The target is an endonuclease/exonuclease/phosphatase domain-containing protein from the BOP clade.

Target sequence: MNCLSWNCRGGGNVATVRDLCALVRAHNPLIVFLCETRQKCDRMKRLCSRLGLKGFAGSDSDGFSGGLALFWHESLFGYSGN

Starting minibinder sequence: MKKEIRKLIRILRKILKVTIRGEKRLKKEGKYDEYIELLNDPPFYDVETNNVLVYDLKKKKYYKAKNIPAFRAKDIKKMIKILKQ

All structures and binding outcomes here are computed, and none has been measured.

## Variant 1: L39F and D75L

Binder Leu39, in helix 2, shares a backbone hydrogen bond with target Asn7, while Asp75, in helix 3, lies against target Phe33 and Leu68. The variant is predicted to engage the target less strongly than the starting design, which remains the incumbent. Phe39 loses the hydrogen bond, Leu75 trades target Leu68 for Cys35, and the salt bridge from binder Arg72 to target Glu36 disappears. Either substitution could be responsible.

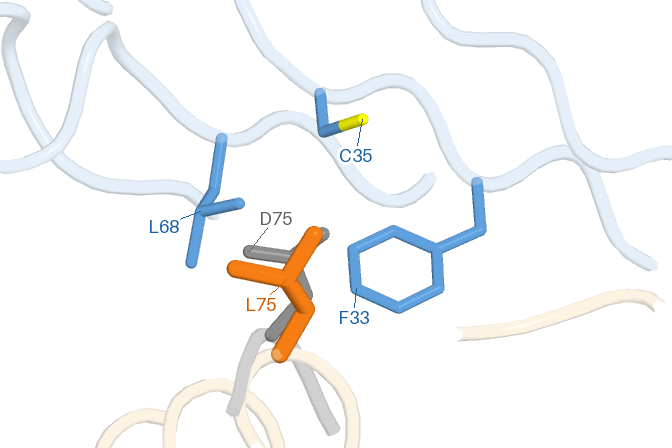
D75L beside target Phe33, Cys35 and Leu68, with the old side chain gray, the new one orange and target residues blue. These views use one predicted model apiece and draw its polar contacts as dashes; the text counts only contacts that most of the models share.

## Variant 2: A70L

The backbone of binder loop residue Ala70 hydrogen-bonds to target Ser5. In the model, A70L appears to impair binding. Leucine keeps the bond and adds packing against Ser5, but contacts with target Met1, Trp6 and Leu23 are lost elsewhere, so its bulk may disturb the surrounding fit.

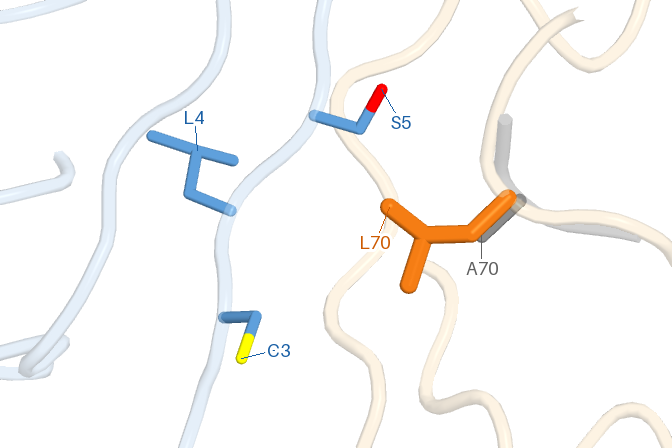
A70L beside target Cys3, Leu4 and Ser5.

## Variant 3: L8W and F44L

Binder Leu8, in helix 1, contacts target Ile31 and Trp72, and Phe44, in strand 1, contacts target Leu4, Leu23 and His27. The variant shows far poorer predicted binding. It cannot be placed reliably on the target, leaving its contacts unknown. Tryptophan may overfill the leucine site, but the substitutions cannot be separated.

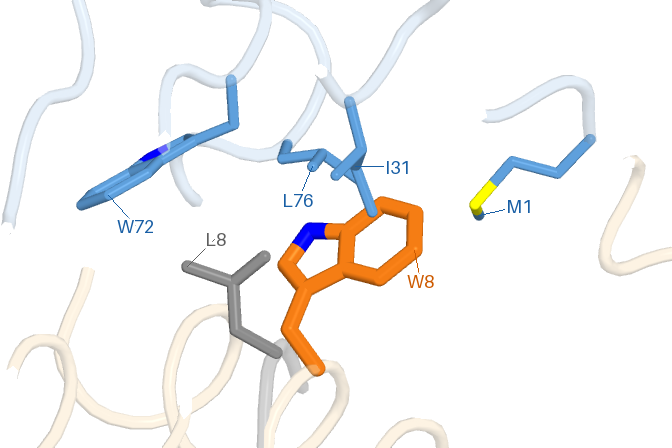
L8W laid onto the earlier design's pose, with target Met1, Ile31, Trp72 and Leu76.

## Variant 4: D75M

Binder Asp75, against target Phe33 and Leu68, is now replaced alone. Relative to the incumbent, the computed binding outcome is a large loss. Met75 retains only Phe33, and the pose shifts, separating binder Ile11 from target Met1 and Ile31 and breaking the backbone bond to target Asn7. Despite the nonpolar neighbors, the acidic group may help set the binder's orientation.

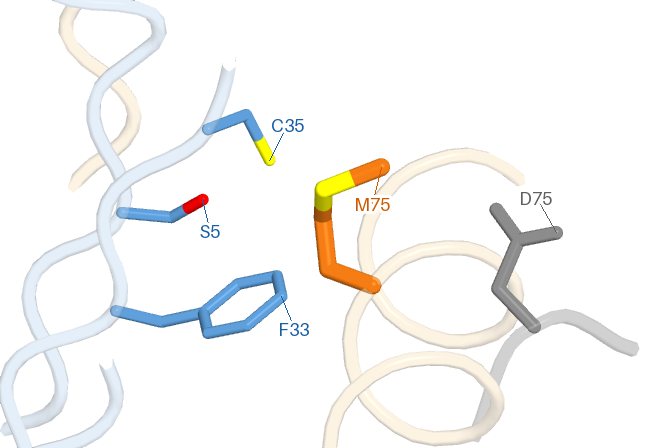
D75M with target Ser5, Phe33 and Cys35, the old binder laid onto the new pose.

## Variant 5: L83V

Binder Leu83, in helix 3, rests on target Trp72. The prediction reads as a loss for binding. Val83 only grazes target Ala57 and Leu70, and the backbone bond to target Asn7 is lost. Valine is probably too short to reach the tryptophan ring.

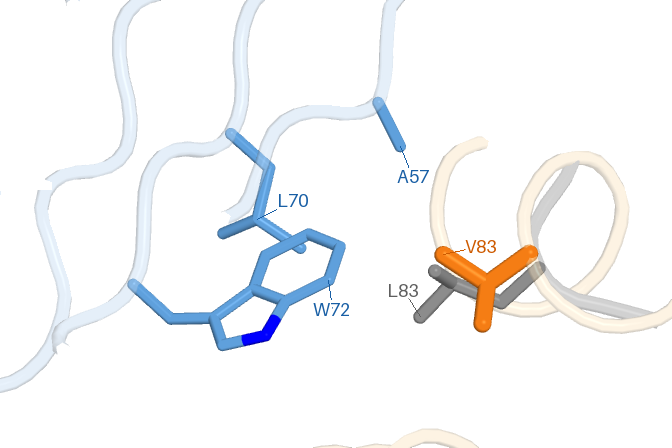
L83V beside target Ala57, Leu70 and Trp72.

## Variant 6: F44I and E48D

Binder Phe44 contacts target Leu4, Leu23 and His27, while loop residue Glu48 touches target Met1 and hydrogen-bonds to its backbone. The variant is predicted to engage the target more strongly than the incumbent, and both substitutions are carried forward. Ile44 contacts target Asn2, Leu4 and His27, and Asp48 keeps only the hydrogen bond. Binder Pro42 and Tyr45 gain packing against target Leu4 and Cys3, respectively. Beta-branched isoleucine may suit the strand, although neither substitution can be credited alone.

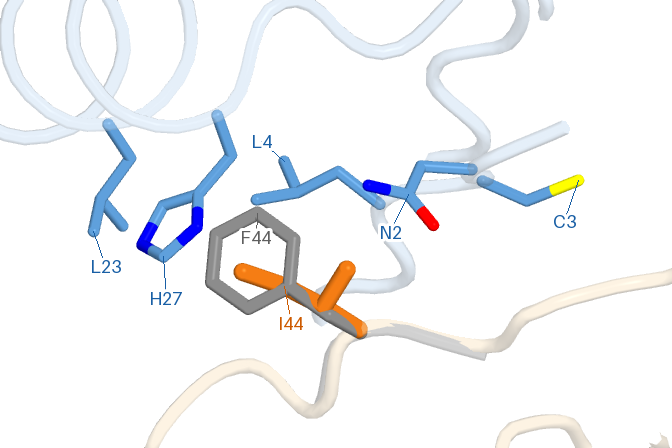
F44I beside target Asn2, Cys3, Leu4, Leu23 and His27.

## Variant 7: L8N

Binder Leu8 now sits among target Ile31, Leu70, Trp72 and Leu76. L8N appears to impair modelled binding severely. Asn8 retains only Trp72, suggesting that a small polar amide cannot fill this hydrophobic site.

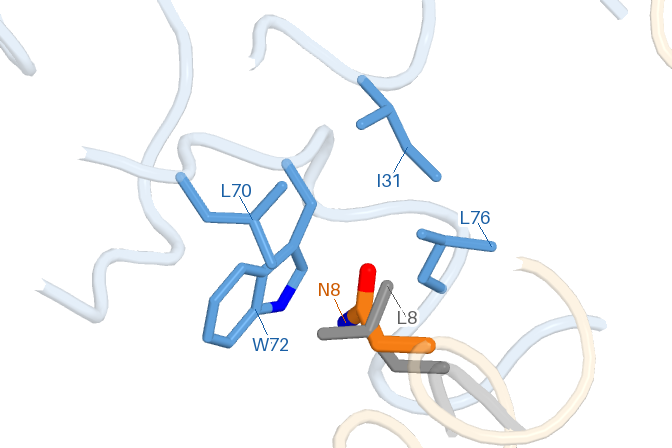
L8N beside target Ile31, Leu70, Trp72 and Leu76.

## Variant 8: D41Q

Binder Asp41 lies in a loop and has no persistent target contact. The variant shows better predicted binding and becomes the incumbent. Gln41 also lacks a stable contact, but binder Asn40 gains a hydrogen bond to the backbone of target Asn7, and binder Leu83 regains target Trp72. The effect is presumably indirect, through loop conformation or charge.

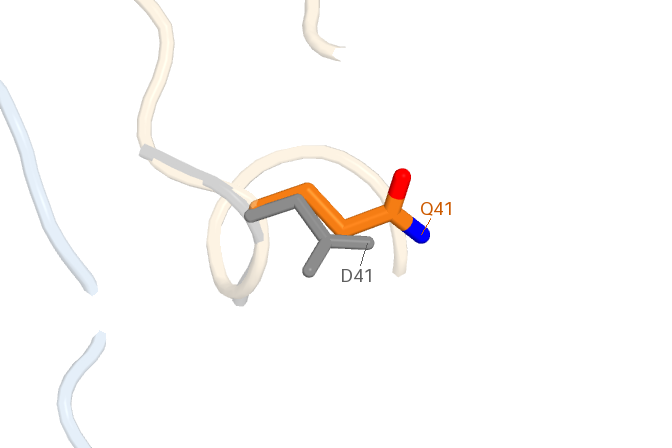
D41Q, with no target residue near enough to draw.

## Variant 9: Y45L

Binder Tyr45, in strand 1, lies against target Cys3 and pairs with its backbone. The computed binding outcome, compared with the incumbent, is a large loss. Leu45 instead meets target Leu4 and His27, and binder Ile44 now pairs with target Ser5. The strand seems to slip out of register, implying that tyrosine helps align it.

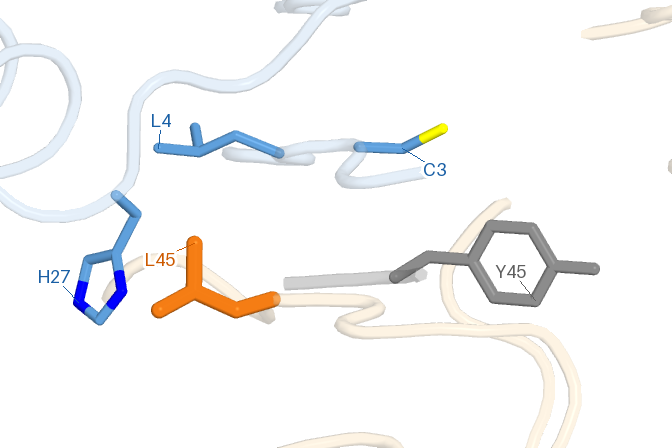
Y45L with target Cys3, Leu4 and His27, the old binder laid onto the new pose.

## Variant 10: E4D and D75I

Binder Glu4, in helix 1, hydrogen-bonds to target Trp72 and touches Phe77, while binder Asp75 contacts target Phe33, Cys35 and Leu68. The pair amounts to a large predicted loss for binding. The shorter Asp4 loses its hydrogen bond, Ile75 loses Phe33, and the salt bridge from binder Glu37 to target Arg9 breaks. Either reduced reach or removal of the acid could contribute.

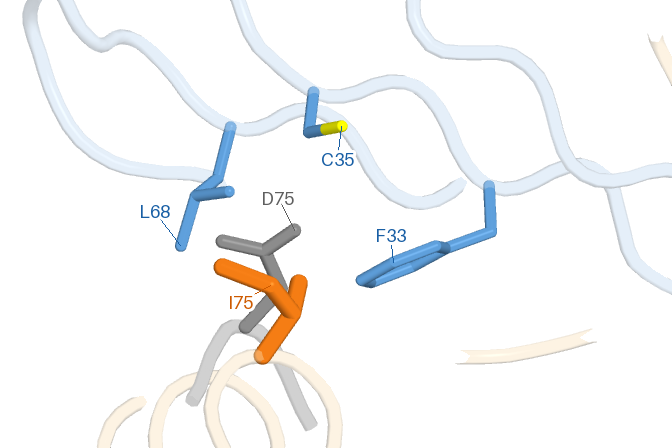
D75I beside target Phe33, Cys35 and Leu68.

## Variant 11: F71L

Binder loop residue Phe71 lies against target Ser5 and Phe33. The variant is expected to engage the target less strongly than the incumbent. Leu71 keeps both partners, but binder strand 1 loses packing against target Cys3 and Ser5. An aromatic ring may fill the space beside Phe33 better.

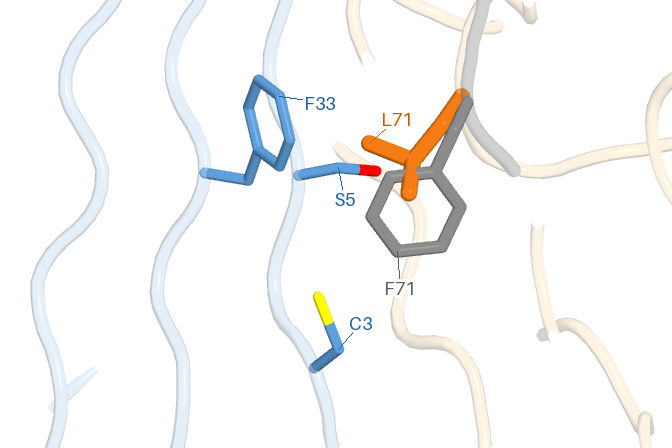
F71L beside target Cys3, Ser5 and Phe33.

## Variant 12: L39K and F71N

Binder Leu39 pairs with the backbone of target Asn7, and Phe71 contacts target Ser5 and Phe33. Together, the substitutions appear to impair predicted binding greatly. The Lys39 backbone bonds to target Trp6 instead, and binder Asn40 loses target Trp6, Asn7 and Arg9. Asn71 keeps both partners and adds a hydrogen bond to Ser5, which seemingly cannot offset the missing ring, the disruption around Asn40, or both.

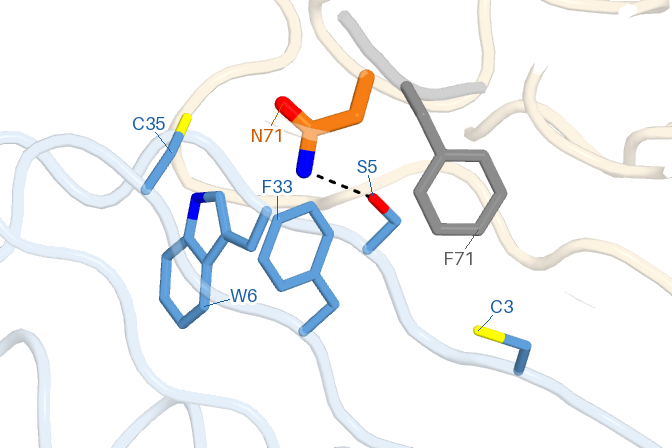
F71N beside target Cys3, Ser5, Trp6, Phe33 and Cys35.

## Variant 13: L8I

Binder Leu8 contacts target Ile31, Leu70, Trp72 and Leu76. The variant shows far poorer computed binding. Like asparagine, isoleucine keeps only Trp72. Hydrophobicity alone therefore seems insufficient, and the site probably depends on leucine's shape.

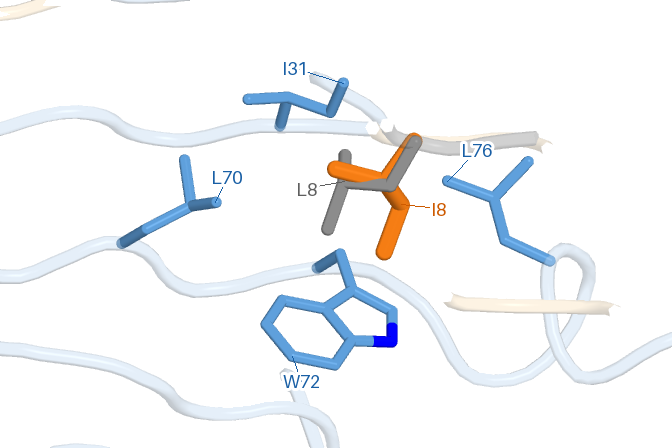
L8I beside target Ile31, Leu70, Trp72 and Leu76.

## Variant 14: K7G and V47I

Binder Lys7, in helix 1, brushes target Leu76, while loop residue Val47 touches target Met1 and pairs with its backbone. Against the incumbent, the modelled binding outcome is a loss. Ile47 preserves both interactions, Gly7 grazes target Phe77, and binder Leu83 loses target Trp72. Glycine may destabilize the helix, but its effect is not isolated.

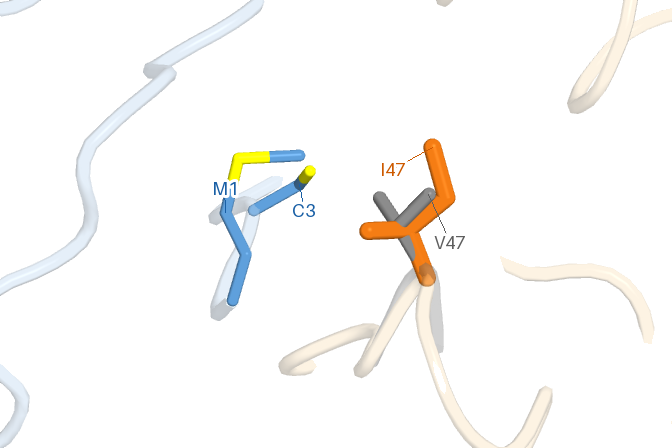
V47I beside target Met1 and Cys3.

## Variant 15: P43L

Binder Pro43, in strand 1, rests against target Ser5 and pairs with its backbone. The prediction reads as a gain for binding, and P43L is carried forward. Leu43 keeps only the backbone bond, while binder Ile44, Tyr55 and Leu57 gain target Leu4, Leu23 and Trp6, respectively. Some contacts lapse, including the salt bridge to target Arg9. Removing proline's backbone constraint may let the strand settle better.

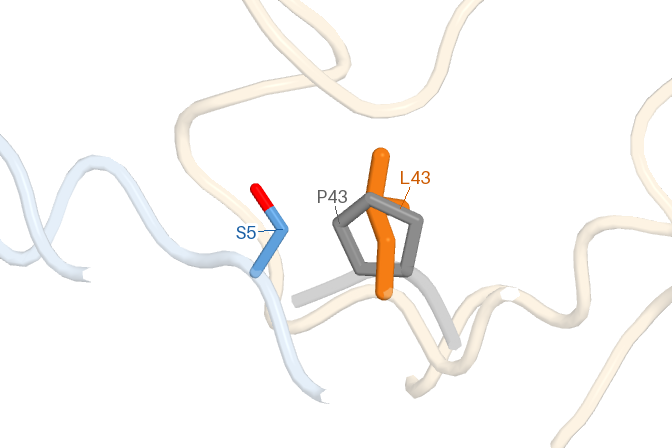
P43L beside target Ser5.

## Variant 16: D75E

Binder Asp75 contacts target Phe33 and Leu68. The variant is predicted to engage the target about as strongly as the incumbent, which is retained. Glu75 trades target Leu68 for Cys35, and binder Arg72 loses its salt bridge to target Glu36. Given the nonpolar replacements, charge or polarity seems more important here than length, although the direct contacts do not explain why.

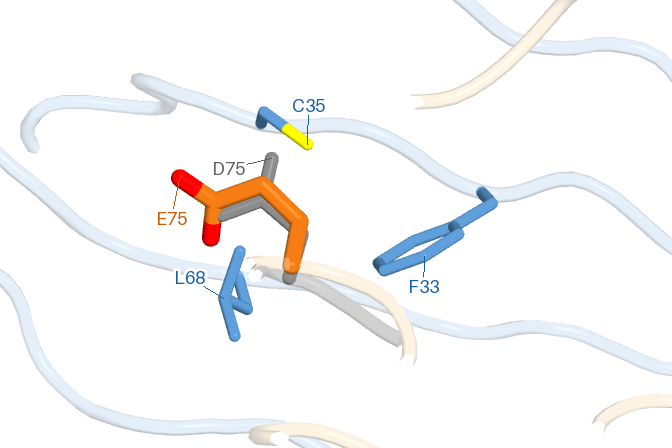
D75E beside target Phe33, Cys35 and Leu68.

## Variant 17: L12V

Binder Leu12, in helix 1, makes marginal contact with target Leu70. L12V appears to have essentially no effect on predicted binding and is not kept. Val12 has no persistent target contact, consistent with a peripheral position.

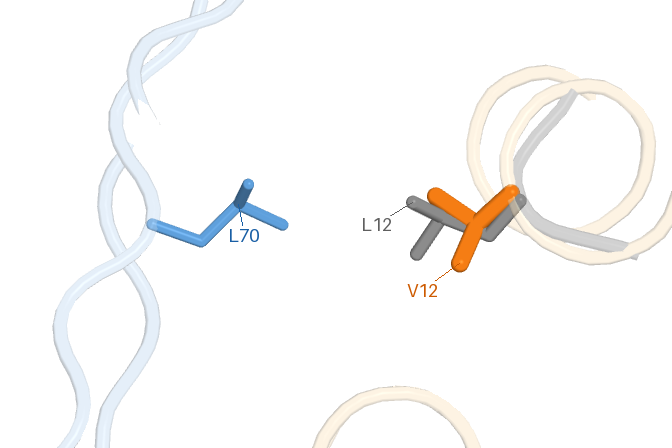
L12V beside target Leu70.

## Variant 18: K78N

Binder Lys78, in helix 3, lies against target Leu68. The variant shows roughly unchanged computed binding, so the incumbent stands. The shorter Asn78 scarcely reaches Leu68, suggesting that this contact contributes little.

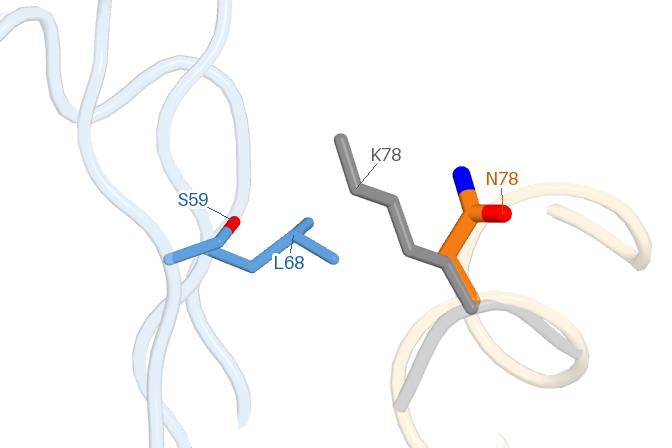
K78N beside target Ser59 and Leu68.

## Final design and target preferences

The best design is variant 15, which carries D41Q, P43L, F44I and E48D. Its interface is modelled with confidence, and its predicted binding is far better than that of the starting design.

Final sequence: MKKEIRKLIRILRKILKVTIRGEKRLKKEGKYDEYIELLNQPLIYDVDTNNVLVYDLKKKKYYKAKNIPAFRAKDIKKMIKILKQ

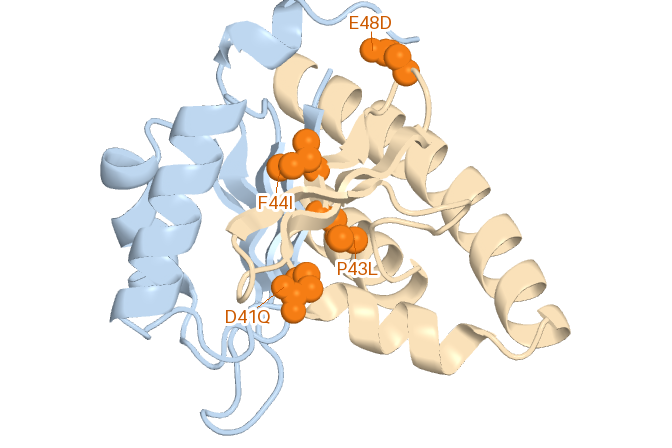
The final complex, with the target pale blue, the binder pale orange and side chains that differ from the start as orange spheres.

The predictions favor a binder whose residues 39 to 48 run along target Met1 to Asn7, held by backbone hydrogen bonds. Within this segment they prefer glutamine to aspartate at 41, leucine to proline at 43, and Ile44 together with Asp48. Tyrosine at 45 appears to maintain the register.

On the target's hydrophobic face, the predictions favor binder Leu8 and Leu83 against target Trp72, with an aromatic ring at binder position 71 and an acidic side chain at 75 beside target Phe33. Binder positions 12 and 78 tolerate the smaller residues tried. The models argue against polar or beta-branched residues at 8, leucine at 45 or 71, added bulk at 70, a shorter side chain at 83 and nonpolar replacements at 75.